# Designing an antibody Fv against a Chryseobacterium outer membrane siderophore receptor

Target sequence: MKAINMKHDISYHLENDRFLLYLDITNHSGGERRFYFSNDTGRLARNGIRLFNTNDEEIAVYGRSFISPSYNAEQVPENILPPNEMQRFEFPARLEEEDGELVLSFKGISFKIPRGERFYITFEFSEITSNKLEVMV

Starting Fv, with each chain numbered sequentially: VH: EVQLVESGGGLVQPGGSLRLSCAASGFTISDYNMHWVRQAPGKGLEWVASINVGEGFTYYADSVKGRFTISADTSKNTAYLQMNSLRAEDTAVYYCARQLNVGSDFALDYWGQGTLVTVSS VL: DIQMTQSPSSLSASVGDRVTITCRASQSIENDLAWYQQKPGKAPKLLIYSASTLQSGVPSRFSGSRSGTDFTLTISSLQPEDFATYYCQQNLFPNKYTFGQGTKVEIK

Predicted starting complex, target first:
């Protein structure tokens, strides 16, 4: 099975202080694909969100709530994706100011981001990395 | 049985320092976020600080940033709040609380009984 | 910061009455709202998390609901032991928890 048979595309929408990250998973294989995935950002350690500055340096996590990796009170749902279909997942976040700096906060994880400059987001899941999404806030 | 026991409160002059302790039993604090929440006399609850004990991420309310430091010692299963440059408005009962670590909810499921800090000339 | 506005600030009711307390968030917090009960001289106790999920050991007369940014705690039949102050709390964002101002419930 080829890892490139599934494609991950990320995009975003920003309205005032409301930031919404989209993840589009597209099945380019010849058959049905099944995967376990949830947009529960309180578990982002398993979902692989990473941020980078214009020098391709990783922006460190500013805050993260602990969620036990061996403990899951809710089952991660199985997604069934027919060939050539796409499924969209949404990850809401907020933009806040803190001590003159901007903070992008998803549920359970946050990042300090540059004001007035571009930065980039990638999303990794099942050893597949998304496009490098350019963001300007 | 989950228990949180705070200690270290007392009377201190403005500009002084105190260190609060929160001894935890019945669970391992490195598997949780731990919090300090305070309540001024006759007033409501105010979140103060939190720590992801296993990873070491710390966060502070704006009102205490630069003056208070939250920390933990996993070998003693104890969280701490170092309070410096104390002001009269820091007078409160200080509660230690444990954050839920399952699912996507981060409510505070267990609280200690609190320790009183009085900042007065 | 997300402001949580509770109402009323206090209320008086008789045993057996239905009591409703509301909490409004200044912006969307999804279902990331908790309700706490605090009796005089005691620590807060978690009643409800995720807006409507009852904590283990909490009587079923307590319930929570959400409509947009408005959240409601309901006590379906007030009991003498329900005399307390109730607080809502948003916990959507890490490290920026905020509480409502509290609602004192007095038994007539």
């Amino acid at each position: 099975m080829k890892a490139i048979n599934m494609k991950h595309d990320i995009s975003y929408h920003l309205e005032n202080d409301r930031f919404l990250l989209y993840l589009d998973i597209t099945n380019h294989s010849g058959g049905e694909r099944r995967f376990y995935f949830s947009n529960d950002t309180g578990r982002l350690a398993r979902n692989g969100i990473r941020l980078f500055n214009t020098n391709d340096e990783e922006i460190a996590v500013y805050g993260r709530s602990f969620i036990s990796p061996s403990y899951n009170a809710e089952q991660v749902p199985e997604n069934i994706l027919p060939p050539n279909e796409m499924q969209r997942f949404e990850f809401p976040a907020r933009l806040e100011e803190e001590d003159g700096e901007l903070v992008l906060s998803f549920k359970g994880i946050s990042f300090k981001i540059p004001r007035g400059e571009r930065f980039y987001i990638t999303f990794e899941f099942s050893e597949i990395t998304s496009n490098k999404l350019e963001v300007m806030v | 049985e989950v228990q949180l026991v705070e200690s270290g409160g007392g009377l201190v002059q403005p500009g002084g320092s105190l260190r609060l302790s929160c001894a935890a039993s019945g669970f391992t604090i490195s598997d949780y976020n731990m919090h300090w929440v305070r309540q001024a006399p006759g007033k409501g609850l105010e979140w103060v600080a939190s720590i992801n004990v296993g990873e070491g991420f710390t966060y502070y309310a704006d009102s205490v940033k630069g003056r208070f430091t939250i920390s933990a010692d996993t070998s003693k299963n104890t969280a701490y709040l170092q309070m410096n440059s104390l002001r009269a408005e820091d007078t409160a009962v200080y509660y230690c609380a444990r954050q839920l670590n399952v699912g996507s909810d981060f409510a505070l499921d267990y609280w200690g009984q609190g320790t009183l800090v009085t900042v007065s000339s | 910061d997300i402001q949580m506005t509770q109402s009323p600030s206090s209320l008086s009711a008789s045993v057996g009455d239905r009591v409703t307390i509301t909490c409004r968030a200044s912006q969307s917090i999804e279902n990331d709202l908790a309700w706490y009960q605090q009796k005089p001289g005691k620590a807060p106790k978690l009643l409800i998390y995720s807006a409507s999920t009852l904590q283990s050991g909490v009587p079923s007369r307590f319930s929570g609901s959400r409509s947009g940014t408005d959240f409601t705690l309901t006590i379906s039949s007030l009991q003498p032991e329900d005399f307390a102050t109730y607080y809502c709390q948003q916990n959507l964002f890490p490290n920026k928890y905020t509480f409502g101002q509290g609602t004192k419930v007095e038994i007539k």

The complexes described here are computer models, and every binding outcome is predicted from them rather than measured.

## 1. Heavy-chain S30G and N101T

Ser30 in CDR-H1 grazes the target's Phe66, and Asn101 in CDR-H3 shares a backbone hydrogen bond with the target's Ser68. Is this candidate predicted to outperform the starting design?

No, it underperforms and is set aside. The model cannot place it confidently, so contacts cannot explain the loss or identify the mutation responsible.

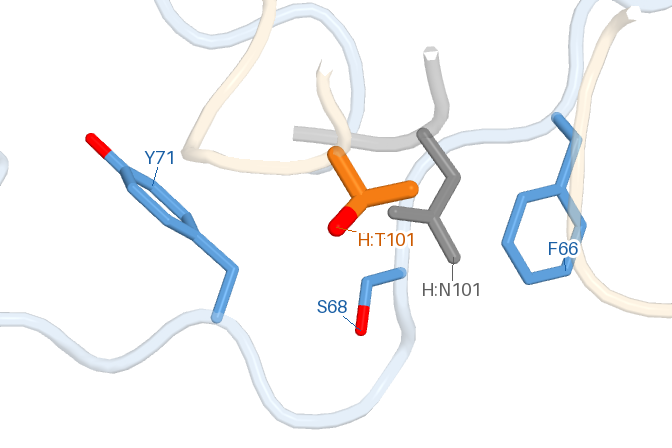
Heavy-chain N101T near the target's Phe66, Ser68 and Tyr71, with the old side chain gray, the new one orange and target residues blue. Here and below, any dashes link polar atoms that lie close in one sampled model; the discussion ignores those that don't recur across predictions.

## 2. Heavy-chain N33T and N52A

Asn33 in CDR-H1 rests against the target's Ser65 and Phe66, hydrogen-bonding to the latter's backbone. Asn52 in CDR-H2 also touches Phe66 and bonds to the target's Arg64 backbone. How do these mutations change predicted affinity?

They probably lower it, and the starting design stays. No reliable pose emerges, though removing two amides that can bond to the target's backbone is a plausible cause.

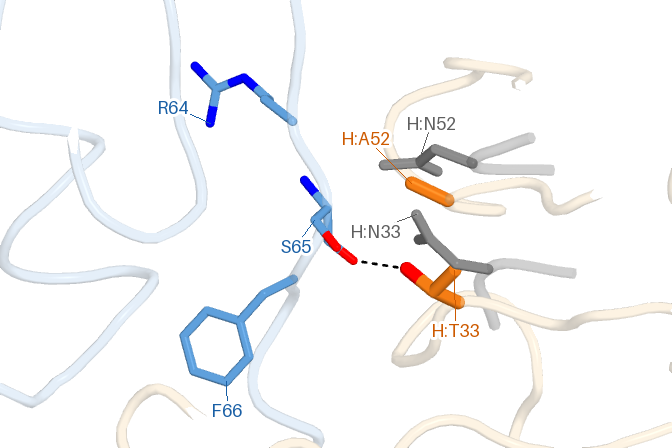
Heavy-chain N33T and N52A beside the target's Arg64, Ser65 and Phe66.

## 3. Heavy-chain N33D

Here Asn33, with its contacts to the target's Ser65 and Phe66, changes alone. Where does the prediction put N33D: stronger binder, weaker binder or no change?

Stronger binder, making it the running best. Asp33 keeps the Phe66 backbone bond and the packing on Ser65, and adds a hydrogen bond to Ser65. Both it and heavy-chain Asn52 stop packing against Phe66. A carboxylate of nearly the same shape as the amide is probably the better hydrogen-bond acceptor here.

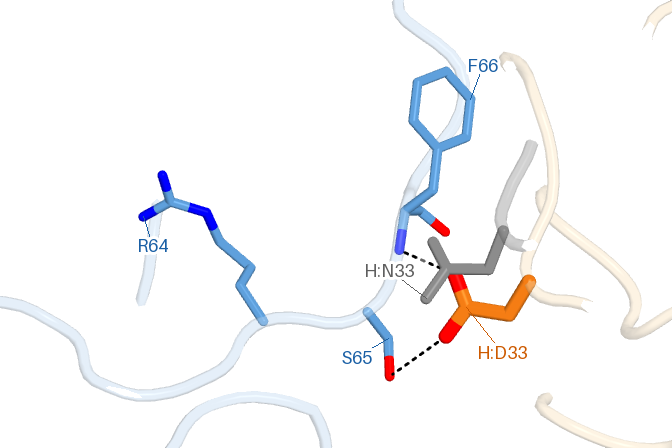
Heavy-chain N33D beside the target's Arg64, Ser65 and Phe66.

## 4. Light-chain N95F

Asn95 in CDR-L3 hydrogen-bonds to the target's Glu96. Would N95F make predicted binding better or worse?

Neither, to any clear degree, so it is not kept. Phe95 gives up that bond and lies against the target's Gly63, Arg64, Gly108, Ile109 and Ser110, while light-chain Leu92 leaves the target's Lys107. The new packing seems only to offset the losses.

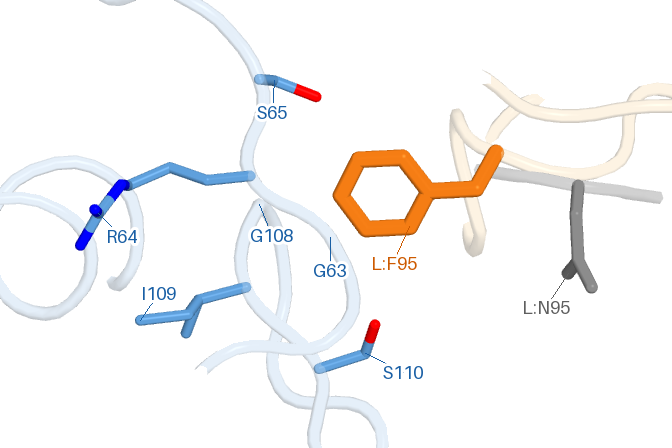
Light-chain N95F near the target's Gly63, Arg64 and Gly108 to Ser110, with the old binder laid onto the new pose.

## 5. Light-chain E30Y and N91D

Glu30 in CDR-L1 brushes the target's Pro92, and Asn91 in CDR-L3 brushes the target's Lys107. Would you expect these mutations to destabilise the complex?

No, the complex is likely stabilised, and both join the running best. Tyr30 packs against the target's Glu90 and Pro92 and hydrogen-bonds to Glu90. Light-chain Gln27 reaches the target's Arg18, although light-chain Leu92 loses Lys107. Replacing an acid near Glu90 with a donor-bearing ring makes chemical sense. Asp91 still only brushes Lys107 but may complement its charge, so the credit cannot be divided.

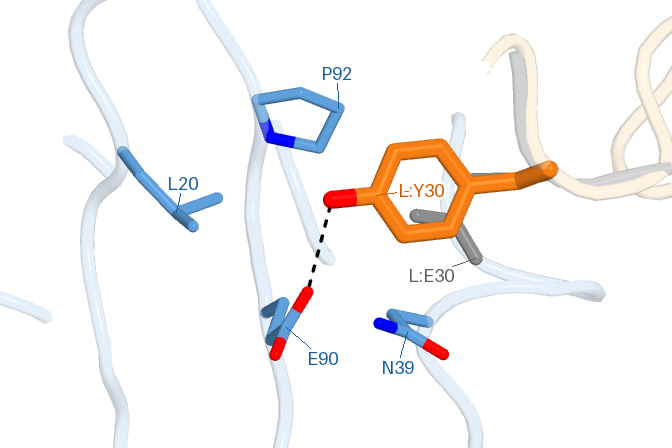
Light-chain E30Y near the target's Leu20, Asn39, Glu90 and Pro92.

## 6. Light-chain F93L and P94L

In CDR-L3, Phe93 covers the target's Pro92, Ala93 and Arg94, while Pro94 lightly touches the target's Ser65, Lys107 and Gly108. Does this candidate outperform the running best in predicted binding?

No, it underperforms and is dropped. Leu93 holds only Arg94, while Leu94 packs against the target's Ser65, Gly108 and Ile109. That gain may not repay the loss of a broad ring, or of the proline's restraint on the loop.

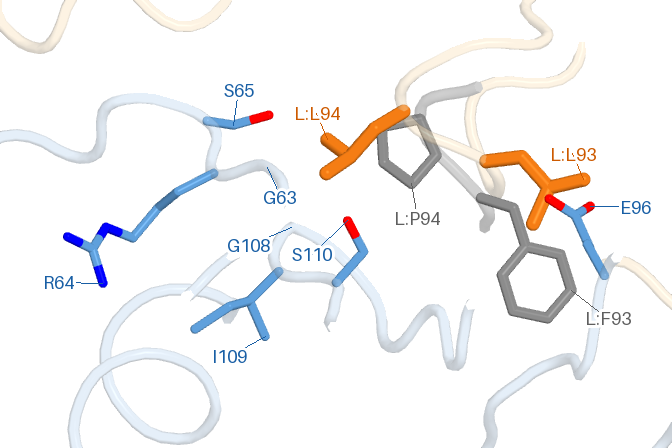
Light-chain F93L and P94L near the target's Gly63 to Ser65, Glu96 and Gly108 to Ser110.

## 7. Heavy-chain L100I and G103D

In CDR-H3, Leu100 grazes the target's Arg43, and the Gly103 backbone hydrogen-bonds to it. What do these mutations do to predicted affinity?

They probably raise it, and both enter the running best. Ile100 makes no lasting target contact, and Asp103 only skims the target's Asp40, Arg43 and Ile67. Their neighbours do more: the Val102 backbone takes over the Arg43 bond, and Ser104 gains hydrogen bonds to the target's Lys107 and Gly42 backbone. Packing is lost between Ser104 and Asp40, and between light-chain Tyr30 and the target's Glu90. The pair may work indirectly, by reshaping the loop.

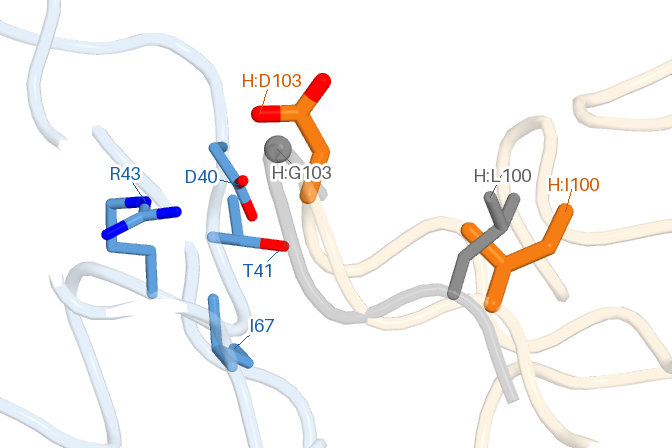
Heavy-chain L100I and G103D near the target's Asp40, Thr41, Arg43 and Ile67.

## 8. Heavy-chain V102L and light-chain F93T

Heavy-chain Val102 bonds through its backbone to the target's Arg43. Light-chain Phe93 now spans the target's Pro92, Ala93, Arg94 and Phe106. Is this candidate predicted to be stronger, weaker or unchanged?

Much weaker, so the running best stands. Leu102 preserves the backbone bond, but Thr93 merely grazes the target's Ser105. Light-chain contacts around Arg94 reshuffle, costing Asp1 its salt bridge, and heavy-chain Ser104 loses a hydrogen bond to the target's Lys107. The missing ring is the likelier cause, although V102L may contribute.

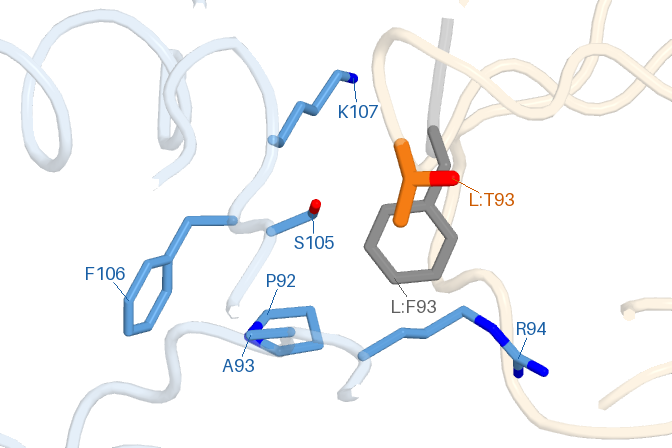
Light-chain F93T beside the target's Pro92 to Arg94 and Ser105 to Lys107.

## 9. Heavy-chain E55D and light-chain F93Y

Glu55 in CDR-H2 forms a salt bridge with the target's Arg64, and light-chain Phe93 covers the patch around the target's Ala93. Would these mutations leave modelled binding better or worse?

Far worse, and neither is kept. Asp55 retains the salt bridge. Tyr93 bonds to the Ala93 backbone but lets go of the target's Pro92 and Phe106, and heavy-chain Ser104 again loses a bond to the target's Lys107. The hydroxyl may displace the ring, or the shorter acid may strain its bridge.

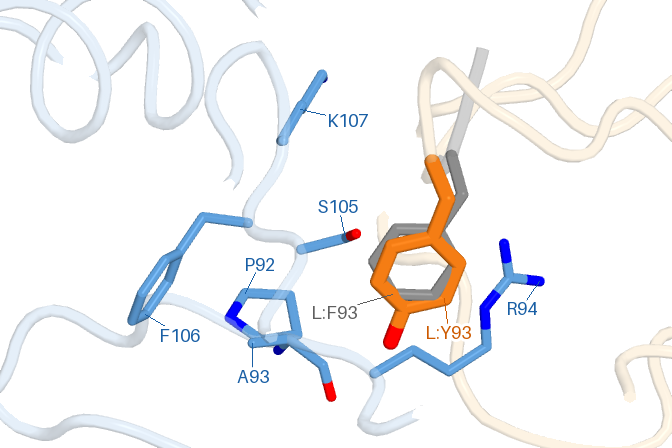
Light-chain F93Y beside the target's Pro92 to Arg94 and Ser105 to Lys107.

## 10. Heavy-chain N52I

Asn52 hydrogen-bonds to the backbone of the target's Arg64. Would you expect N52I to destabilise the complex?

Yes, a large destabilisation is predicted, and Asn52 stays. Ile52 packs against the target's Arg64 and Ser65, but its side chain cannot hydrogen-bond. Despite some gains elsewhere, its CDR-H2 neighbours suffer: Glu55 loses its salt bridge, Phe57 leaves Arg64, and Tyr59 leaves the target's Gly63. This single mutation suggests that the small amide positions the whole loop against the target.

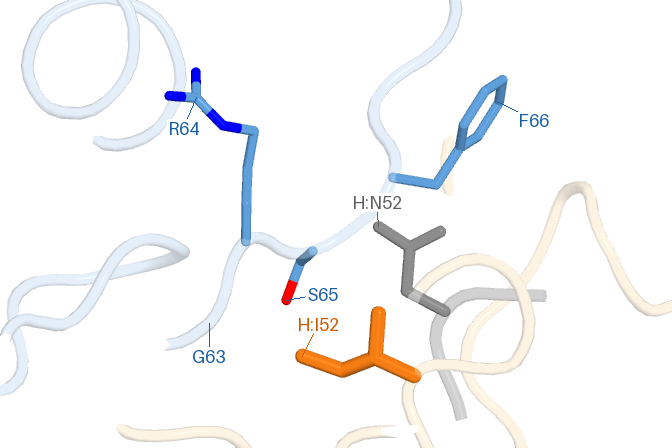
Heavy-chain N52I beside the target's Gly63 to Phe66.

## 11. Heavy-chain D33W and light-chain F93Y

Heavy-chain Asp33 touches the target's Ser65 and bonds to its Phe66 backbone, while light-chain Phe93 lies across the target's Pro92 to Arg94 and Phe106. Is this candidate predicted to beat the running best?

No, it falls far short and is discarded. Its pose is too uncertain to read. Tryptophan may be too bulky for the aspartate's site, but F93Y could share the blame.

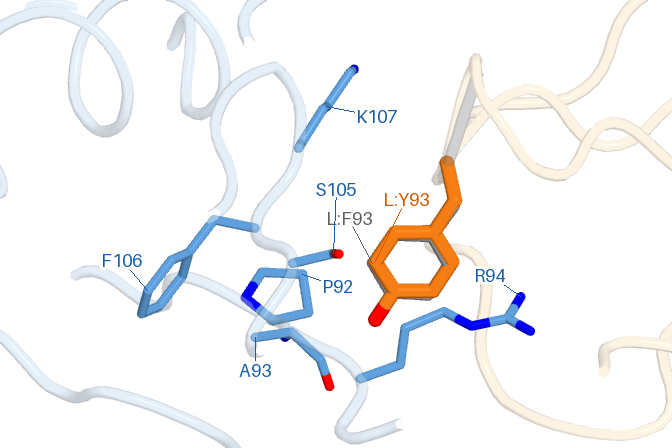
Light-chain F93Y near the target's Pro92 to Arg94 and Ser105 to Lys107, with the candidate laid onto the earlier design's pose.

## 12. Heavy-chain D33T and N52A

Asp33 and Asn52 bond to the target's backbone at Phe66 and Arg64, respectively. How does replacing both affect predicted affinity?

It probably lowers it sharply, leaving the running best in place. As in candidate 2, Thr33 with Ala52 yields no dependable pose. The intervening improvements apparently cannot compensate for changing these two anchors.

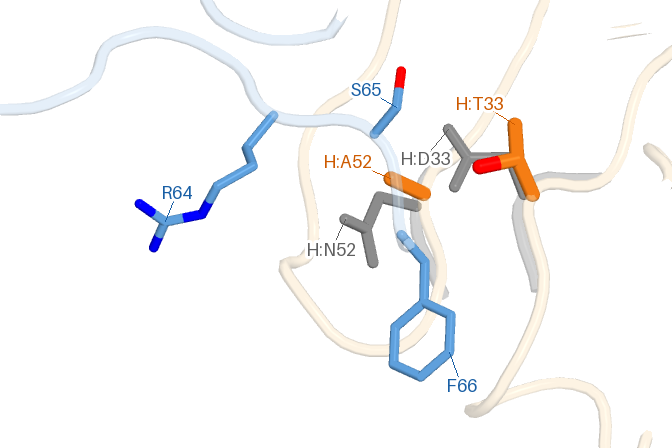
Heavy-chain D33T and N52A near the target's Arg64, Ser65 and Phe66, with the candidate laid onto the earlier design's pose.

## 13. Heavy-chain E55D and F106L

Glu55 pairs with the target's Arg64, and Phe106 in CDR-H3 nestles among the target's Ser65, Ile67, Lys107 and Gly108. Does the model sort this candidate as stronger, weaker or unchanged?

Far weaker, so it is dropped. Asp55 keeps the salt bridge, but Leu106 reaches only Lys107. Heavy-chain Phe57 and Tyr59 lose packing, and heavy-chain Val102 loses its bond to the target's Arg43. Leucine probably underfills the site, though E55D's share is unresolved.

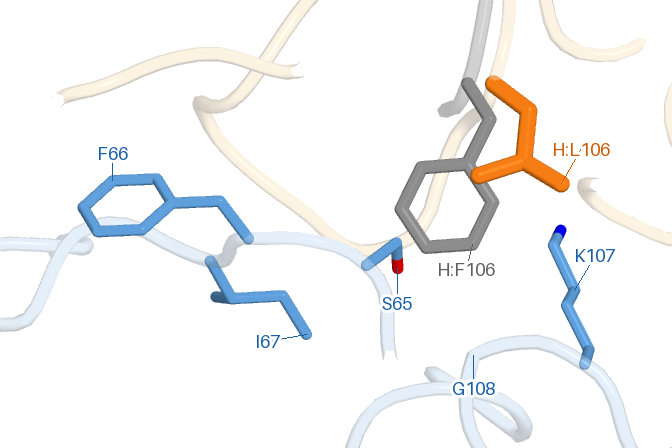
Heavy-chain F106L among the target's Ser65 to Ile67, Lys107 and Gly108.

## 14. Heavy-chain Y32M and F106Q

Tyr32 in CDR-H1 brushes the target's Phe66, while heavy-chain Phe106 sits between the target's Ser65 to Ile67 and Lys107 to Gly108 segments. Would these mutations make predicted binding better or worse?

Much worse, and neither is kept. Met32 still brushes Phe66, whereas Gln106 trades all the ring's packing for a hydrogen bond to Ser65. CDR-H3 rearranges its bonds to the target's Ser68 and loses Val102's bond to the target's Arg43. As with leucine, the missing ring is the likeliest explanation, though the mutation is not tested alone.

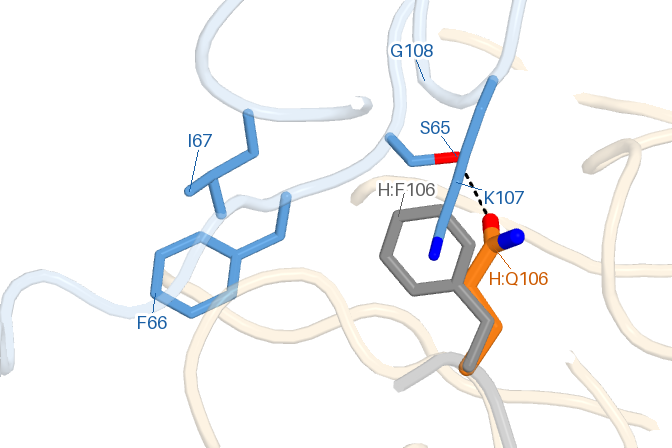
Heavy-chain F106Q among the target's Ser65 to Ile67, Lys107 and Gly108.

## What does this target want from a binder?

Candidate 7 is the overall best, combining heavy-chain N33D, L100I and G103D with light-chain E30Y and N91D. It is predicted to bind far better than the starting design, with moderate confidence in the modelled interface.

Its sequence: VH: EVQLVESGGGLVQPGGSLRLSCAASGFTISDYDMHWVRQAPGKGLEWVASINVGEGFTYYADSVKGRFTISADTSKNTAYLQMNSLRAEDTAVYYCARQINVDSDFALDYWGQGTLVTVSS VL: DIQMTQSPSSLSASVGDRVTITCRASQSIYNDLAWYQQKPGKAPKLLIYSASTLQSGVPSRFSGSRSGTDFTLTISSLQPEDFATYYCQQDLFPNKYTFGQGTKVEIK

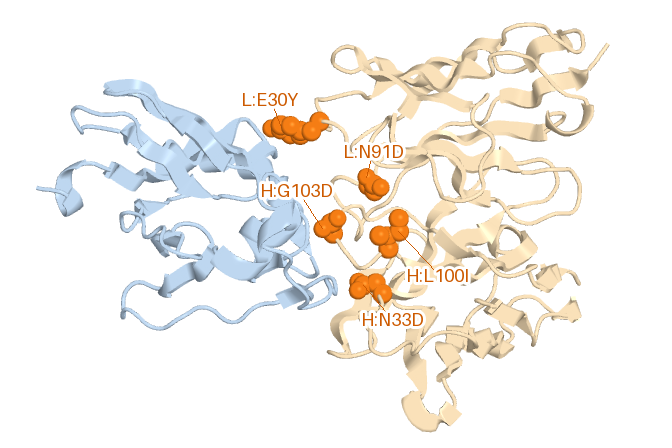
The final complex, with the target pale blue, the binder pale orange and side chains that differ from the start shown as orange spheres.

Along the target's Arg64 to Phe66 backbone, the predictions favor small polar side chains: heavy-chain Asp33 and Asn52, the two preferences best supported by single mutations. Beside them, heavy-chain Glu55 pairs with Arg64, while Phe57 and Tyr59 pack around the target's Gly63.

They also favor phenylalanine at heavy-chain 106, between the target's Ile67 and Lys107, and at light-chain 93, over the target's Pro92 to Arg94. Every replacement fares worse, though always alongside another mutation. Light-chain Tyr30 offers the target's Glu90 a donor, and light-chain Asp32 pairs with Lys107. In CDR-H3, Ile100 and Asp103 together appear to help Val102 and Ser104 bond around the target's Asp40 to Arg43.

The predictions argue against a hydrophobic residue at heavy-chain 52 and, less directly, against bulk at heavy-chain 33, a shorter acid at heavy-chain 55 or replacing either key phenylalanine. Added packing is not enough when it costs an existing hydrogen bond.